The target is an HPt domain-containing protein from Nonlabens.

Target sequence: MSKNDILELEQLRESFGDDPETFVAVLEMFMQEVPMDYDDLISKMGQEDYYASGLLAHKVKSSYRMLGMEKETLLLQEIEDRAKRKENTHEIPVLFKQFQDGYEEGLKLIMRTIKHLKKKI

Starting nanobody, numbered sequentially along the chain: QVQLVESGGGLVRTGGSLRLSCAASGSISSRYILKWYRQAPGLQREWIATITSTGLPDYASSVEGRFTGSRENEETVYLYLNNLEPEDTAVYYCEVIDLDSSRRYWGQGTQVTVSS

Folding the sequences together gives this model.
């Protein structure tokens, strides 16, 4: 995957129509809110508080789903499910590591997409 | 149902200022985007500003530096129009997009007229 790619906009178009100003607003809200929730999630994972981690995973998942970021959405869903059911909880740190491995590149992708869209407004 | 009411339009001289408001009533999610548009006679509708539910503003280049959007509260967003020029004469509309439902709502508009 090229580091110069922008986000696929199909989910945003499906939800809101071809509306670049709205896409920018949604992406900027993501950048304002999700890094704070991510820091909270790191803290709860470090405390091995998988119940709280599951609640935070649910919240962060909804933000990634809105952007159509399927890989991140599925990883967070897997974390939430195990936390909620108290099943296979030893897998939660492994799933979180996989999410963390892509997190910074995901933010860079979103920031490039904002810049690209603002040039077209 | 959500209803939007714009207000604050009027007649001003070149260089004057106005404050527009967009007030929403009814059931709207806490997560929404508010956009300002304007439409001059015979022209296409032009996006001019976006203010998110968290208060983040963006502006079209045609108005940046002169117009300022701000959130007053959960139901009301202002657009401050400064250094108005005759070219700013238009009907100004607000649009709200509910991010949870993807529904869009429009106001009926408020007229801004800038005389030379």
């Amino acid at each position: 995957m090229s580091k110069n790619d922008i986000l696929e906009l199909e989910q945003l178009r499906e939800s809101f129509g071809d509306d670049p100003e709205t896409f920018v607003a949604v992406l900027e809200m993501f950048m304002q809110e999700v890094p704070m929730d991510y820091d909270d999630l790191i803290s709860k994972m470090g405390q091995e508080d998988y119940y709280a981690s599951g609640l935070l995973a649910h919240k962060v998942k909804s933000s990634y789903r809105m952007l159509g970021m399927e890989k991140e959405t599925l990883l967070l869903q897997e974390i939430e499910d195990r936390a909620k059911r108290k099943e296979n909880t030893h897998e939660i740190p492994v799933l979180f590591k996989q999410f963390q491995d892509g997190y910074e590149e995901g933010l860079k992708l979103i920031m490039r997409t904002i810049k690209h869209l603002k040039k077209k407004i | 149902q959500v209803q939007l009411v714009e207000s604050g339009g009027g007649l001003v001289r070149t260089g004057g200022s106005l404050r527009l408001s967009c007030a929403a009533s009814g059931s709207i999610s806490s997560r929404y985007i508010l956009k300002w548009y304007r439409q001059a006679p015979g022209l296409q509708r032009e996006w001019i500003a976006t203010i998110t539910s968290t208060g983040l503003p963006d502006y079209a280049s045609s108005v940046e530096g002169r117009f300022t959007g701000s959130r007053e509260n959960e139901e009301t967003v202002y657009l401050y129009l400064n250094n108005l020029e005759p070219e700013d004469t238009a009907v100004y509309y607000c649009e709200v997009i509910d991010l949870d439902s993807s529904r869009r709502y429009w106001g009926q508009g408020t007229q801004v007229t800038v005389s030379s």

Every structure and outcome here is a computational prediction, and none comes from an assay.

## Mutant 1: positions 52 and 102

We begin with Thr52→Trp in CDR2 and Ser102→Asn in CDR3, and the predicted effect is strongly negative. In the starting nanobody, Thr52 rests against the target's Ala25 and Met29, while Ser102 lies against its Phe16 and hydrogen-bonds to the backbone of its Ser15. The mutant cannot be placed reliably. Tryptophan may be too bulky here, though we cannot separate the two substitutions. The starting design remains the running best.

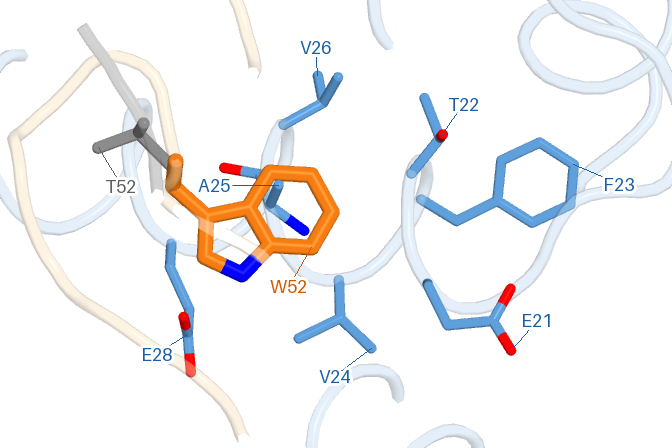
Thr52→Trp laid onto the earlier pose near target Thr22, Ala25 and Val26, with the old side chain gray, the new one orange and target residues blue. These views use one predicted model apiece and draw its polar contacts as dashes; a bond that most other predictions lack is treated as absent in the text.

## Mutant 2: position 54

Thr54→Asp, alone in CDR2, is predicted to impair binding severely. The threonine hydrogen-bonds to the target's Gln32, and with aspartate no dependable pose emerges. A negative charge is probably unwelcome on a helix that already carries the target's Glu28 and Glu33. We keep threonine.

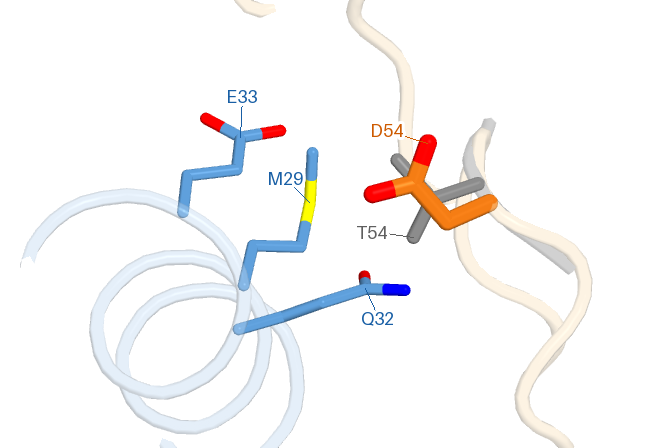
Thr54→Asp laid onto the earlier pose, with target Met29, Gln32 and Glu33.

## Mutant 3: positions 33 and 104

With Ile33→Thr in CDR1 and Arg104→Asn in CDR3, the modelled interface deteriorates sharply. Ile33 covers the target's Thr22 and Ala25. Arg104 forms a salt bridge with the target's Asp19 and a hydrogen bond to its Phe16 backbone. Giving up nonpolar surface and a positive charge together could explain why the mutant's position is so uncertain. Neither substitution stays.

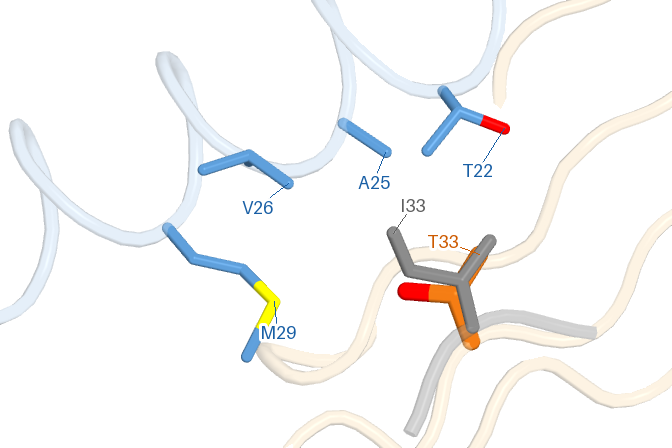
Ile33→Thr laid onto the earlier pose, with target Thr22, Ala25, Val26 and Met29.

## Mutant 4: positions 97 and 102

Ile97→Leu and Ser102→Arg, both in CDR3, come out ahead in the prediction. Leucine keeps isoleucine's contacts with the target's Phe16 and Thr22. Arginine gives up serine's packing with Phe16, but both leans on and hydrogen-bonds to the target's Ser15. A different hydrophobic shape could help, as could a long, positive side chain near an acidic surface. The credit belongs to the pair, and this mutant becomes the running best.

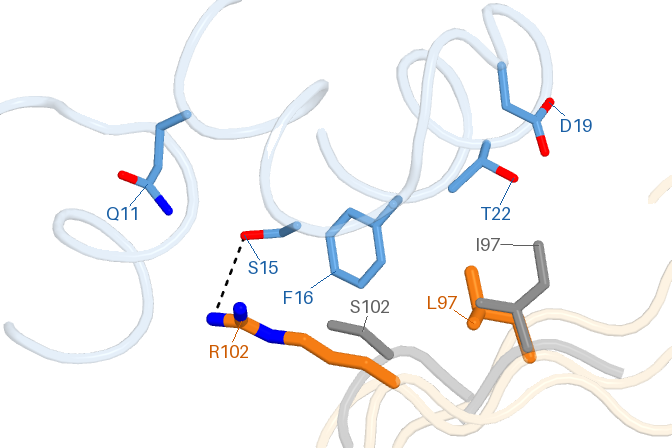
Ile97→Leu and Ser102→Arg, with target Ser15, Phe16, Asp19 and Thr22.

## Mutant 5: positions 97 and 102

At the same positions, Leu97→Arg and Arg102→Gln make predicted binding much weaker. Arg97 still meets the target's Phe16 but loses Thr22, and Gln102 only grazes Ser15 and Phe16. The nanobody also shifts, separating its Ile33 from the target's Thr22, and its Thr54 and Leu56 from Gln32. A charge in a hydrophobic contact may be what unsettles it. Both substitutions are dropped.

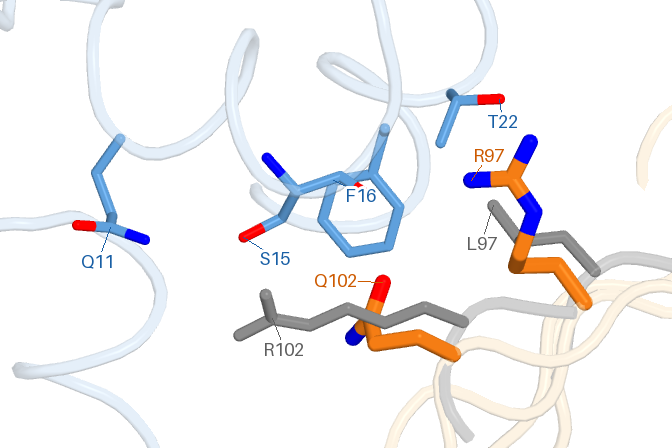
Leu97→Arg and Arg102→Gln, with target Ser15, Phe16 and Thr22.

## Mutant 6: position 58

For Asp58→Asn in CDR2, the predicted effect is positive. Aspartate makes a salt bridge with the target's Lys118, but it also sits close to the like charge of the target's Glu28. Asparagine is about the same size, is neutral, and hydrogen-bonds to both. Relieving the repulsion appears to be worth more than the salt bridge, so Asn58 joins the running best.

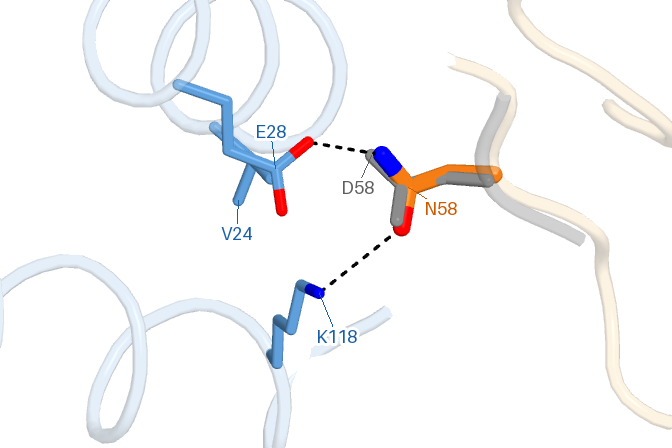
Asp58→Asn, with target Val24, Glu28 and Lys118.

## Mutant 7: position 53

Ser53→Leu, also in CDR2, comes out behind in the prediction. Serine only brushes the target's Met29, and leucine finds no lasting partner. Its neighbours suffer too: Thr52 loses the target's Ala25, Thr54 its hydrogen bond to Gln32, and Leu56 its contact with Glu28. The larger side chain seems to disturb how the loop sits. Serine stays.

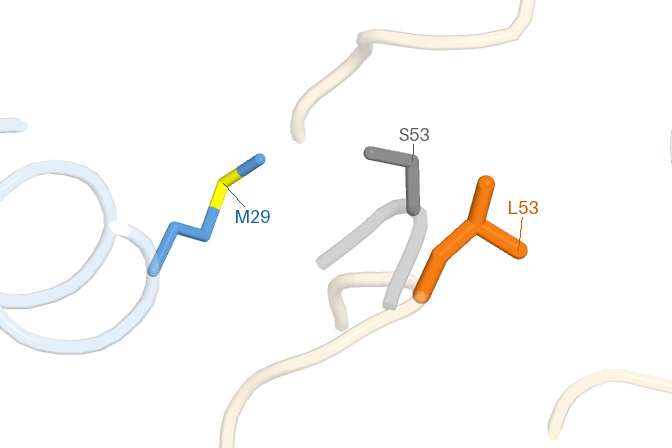
Ser53→Leu, with target Met29.

## Mutant 8: positions 32, 102 and 104

Now we combine Tyr32→Leu in CDR1 with Arg102→Asn and Arg104→Trp in CDR3, and the modelled interface deteriorates badly. Position 32 hardly reaches the target's Met29 either way. Asn102 has only a faint contact with the target's Ser15, and Trp104 forms neither the Asp19 salt bridge nor the Phe16 backbone hydrogen bond. In CDR2, Thr54 and Leu56 let go of the target's Gln32 and Glu28, respectively. Losing the arginines is the likeliest cause, and the running best is unchanged.

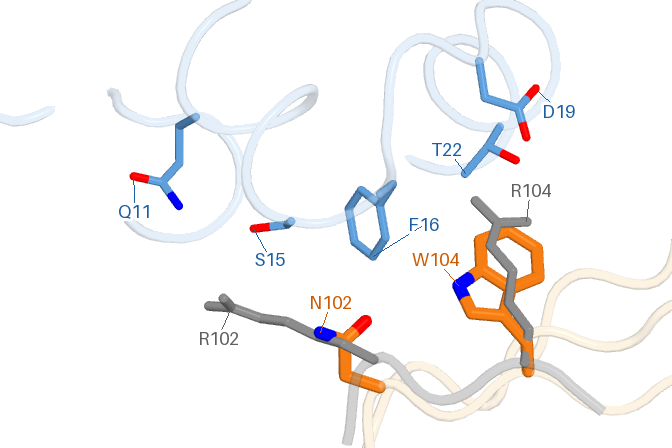
Arg104→Trp and Arg102→Asn, with target Ser15, Phe16, Asp19 and Thr22.

## Mutant 9: positions 31 and 56

Arg31→Met in CDR1 and Leu56→Ile in CDR2 leave predicted binding about the same. Arg31 skims the target's Met29, Glu33 and Met66, whereas methionine settles against Met29. Ile56 keeps leucine's contacts with the target's Glu28 and Gln32 and also reaches Met29. The added packing brings no net gain, and the pair is not carried forward.

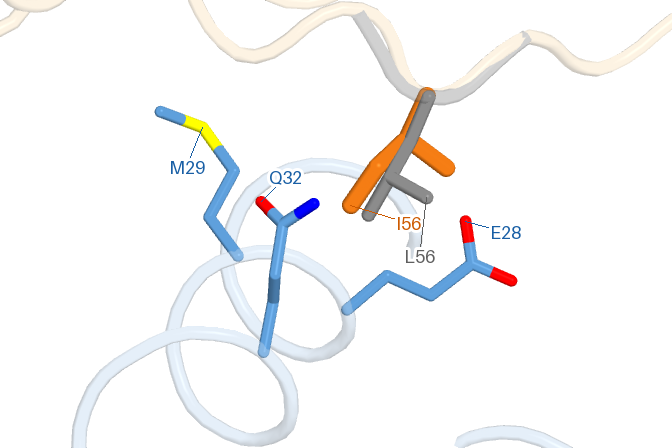
Leu56→Ile, with target Glu28, Met29 and Gln32.

## Mutant 10: positions 52 and 99

Thr52→Leu in CDR2 with Leu99→Lys in CDR3 has a large negative predicted effect. Thr52 sits against the target's Ala25 and Met29, and Leu99 against its Phe16 and Met29. The mutant has no trustworthy pose. Lysine would bring a charge into a greasy patch, and leucine might crowd position 52, so either could be responsible. We keep neither.

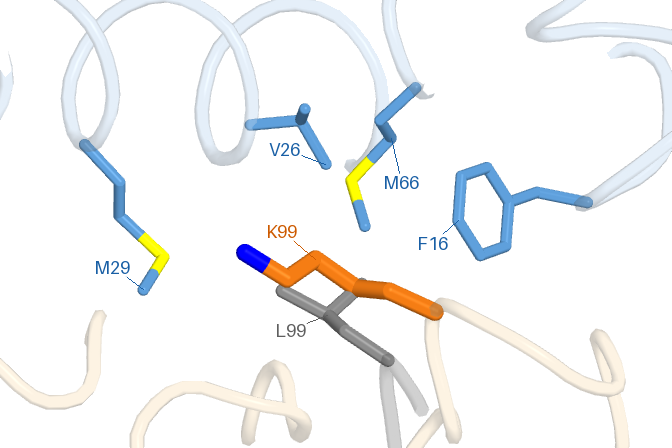
Leu99→Lys laid onto the earlier pose, with target Phe16, Val26, Met29 and Met66.

## Mutant 11: position 97

Predicted binding is far weaker with Leu97→Gln alone. Leucine lies against the target's Phe16, while glutamine makes only glancing contact with Phe16 and Thr22. The two side chains are similar in size, which suggests that the aromatic ring needs a nonpolar partner. That also fits the earlier result with arginine. Leu97 remains.

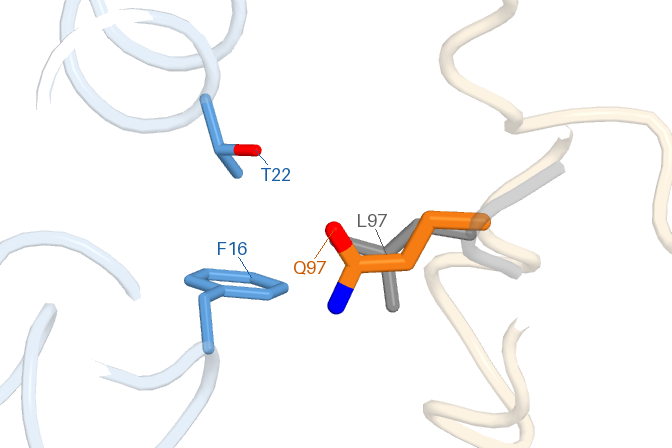
Leu97→Gln, with target Phe16 and Thr22.

## Mutant 12: position 104

Arg104→Asn, this time by itself, is predicted to impair binding. The salt bridge to the target's Asp19 and the hydrogen bond to its Phe16 backbone both disappear, and asparagine holds on to nothing in their place. This CDR3 position appears to need arginine's reach and charge, so we retain it.

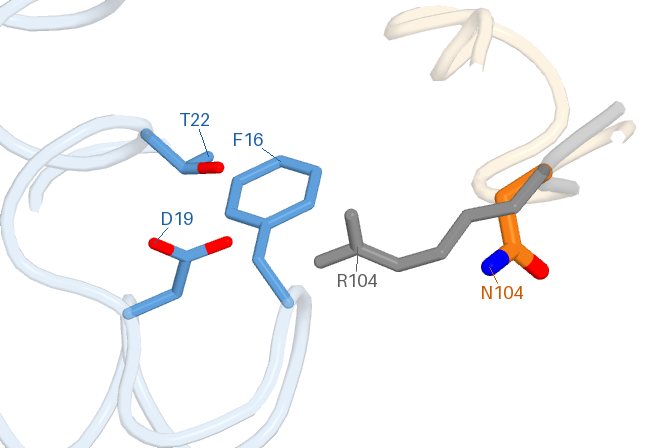
Arg104→Asn, with target Phe16, Asp19 and Thr22.

## Mutant 13: positions 33, 56 and 100

With Ile33→Val in CDR1, Leu56→Ile in CDR2 and Asp100→Glu in CDR3, the modelled interface improves. Val33 still meets the target's Ala25, Ile56 still meets its Glu28 and Gln32, and position 100 has no stable target contact before or after. These contacts do not explain the gain. The nanobody's Arg31 does form a salt bridge with the target's Glu33 in this model, but we cannot credit any one substitution. All three enter the running best.

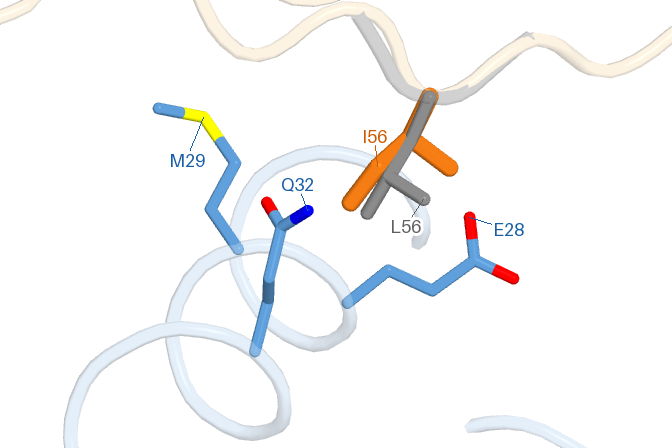
Leu56→Ile, with target Glu28, Met29 and Gln32.

## Mutant 14: positions 31 and 33

The CDR1 pair Arg31→Tyr and Val33→Ala falls far behind in the prediction. Tyrosine loses the salt bridge to the target's Glu33 and finds no steady replacement. Alanine leaves the target's Ala25 and only just reaches Phe16, as the whole nanobody moves. It may be too small to support the helix contact, though the two effects are entangled. The running best stands.

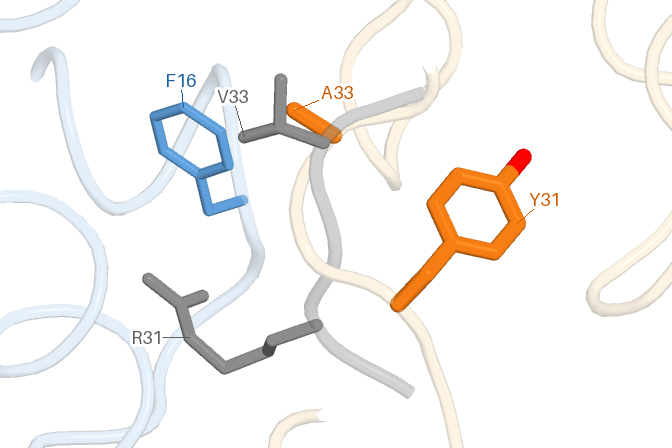
Arg31→Tyr and Val33→Ala, with the old binder laid onto the new pose and target Phe16 drawn.

## Mutant 15: positions 31 and 50

Arg31→Glu in CDR1 and Thr50→Leu in CDR2 are roughly neutral in the prediction. Glu31 rests on the target's Met29 but faces Glu33 with a like charge, where arginine had a salt bridge. Leu50 turns threonine's marginal contacts with the target's Glu21 and Ala25 into real packing. Elsewhere, the nanobody's Lys35 gains packing and a salt bridge with Glu21, while its Asn58 loses the hydrogen bond to the target's Lys118. Gains and losses may cancel, and the pair is not adopted.

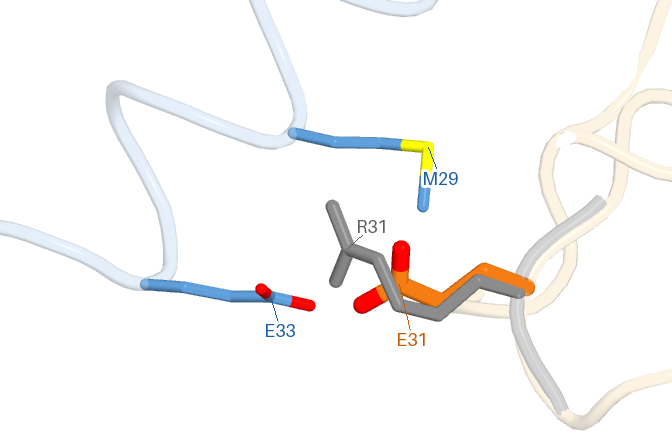
Arg31→Glu, with target Met29 and Glu33.

## Mutant 16: positions 33, 58 and 97

Predicted binding is weaker with Val33→Ile in CDR1, Asn58→Glu in CDR2 and Leu97→Ile in CDR3. Both isoleucines keep the existing target contacts, although the nanobody's Leu99 loses the target's Val26. Glu58 lies against the target's Lys118 and forms a salt bridge with it, but puts a negative charge beside Glu28 again. That repulsion is a plausible cause, given what we saw with aspartate, though it is not isolated here. None of the three is kept.

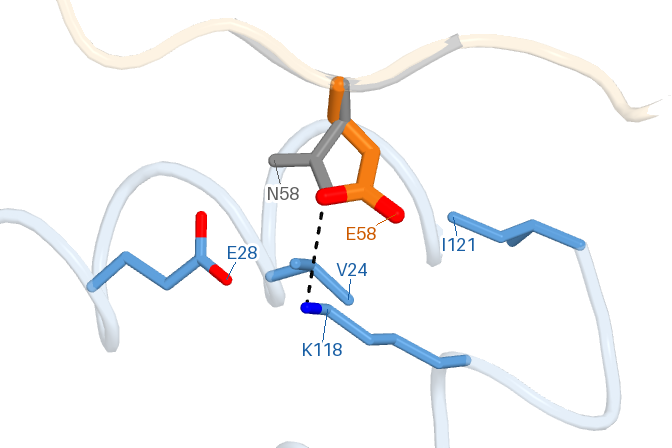
Asn58→Glu, with target Val24, Glu28, Lys118 and Ile121.

## The design and its target

The best design overall is mutant 13, which carries Ile33→Val, Leu56→Ile, Asp58→Asn, Ile97→Leu, Asp100→Glu and Ser102→Arg. It comes out far ahead of the start in the prediction, with a confidently modelled interface.

Final sequence: QVQLVESGGGLVRTGGSLRLSCAASGSISSRYVLKWYRQAPGLQREWIATITSTGIPNYASSVEGRFTGSRENEETVYLYLNNLEPEDTAVYYCEVLDLESRRRYWGQGTQVTVSS

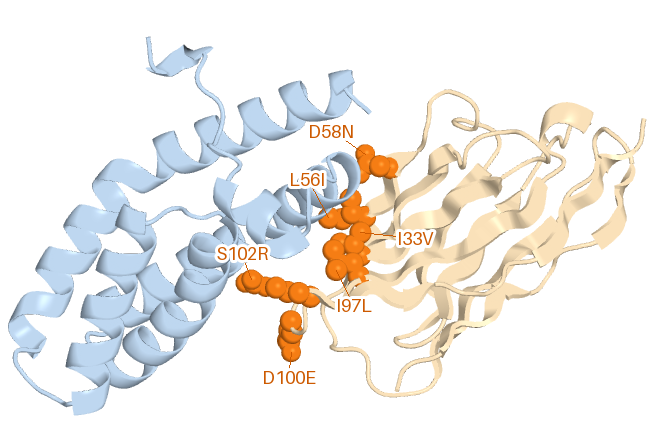
The final complex, with the target pale blue, the binder pale orange and side chains that differ from the start as orange spheres.

So what does this target want? The predictions favor a hydrophobic centre, with the binder's Leu97 and Leu99 against the target's Phe16, Thr22, Val26 and Met29. Along the target helix they favor modest side chains: Val33 and Thr52 at Ala25, Thr54 hydrogen-bonding to Gln32, and Ile56 beside Glu28 and Gln32. The framework's Trp47, never varied, covers the target's Glu21 and Ile121.

Around that centre, they favor positive or neutral polar groups. The binder's Arg104 and the unvaried Lys35 pair with the target's Asp19, and Arg102 hydrogen-bonds to its Ser15. Arg31 pairs with the target's Glu33, although that position seems more tolerant. Between the target's Glu28 and Lys118, the preferred binder residue is a neutral Asn58 that can hydrogen-bond to both.

The predictions argue against a polar side chain at binder position 97, negative charge at 54 or 58, extra bulk at 53 and the loss of Arg104. On the less certain evidence of combined substitutions, they also disfavor bulk at 52, a charge at 99, and alanine or threonine at 33.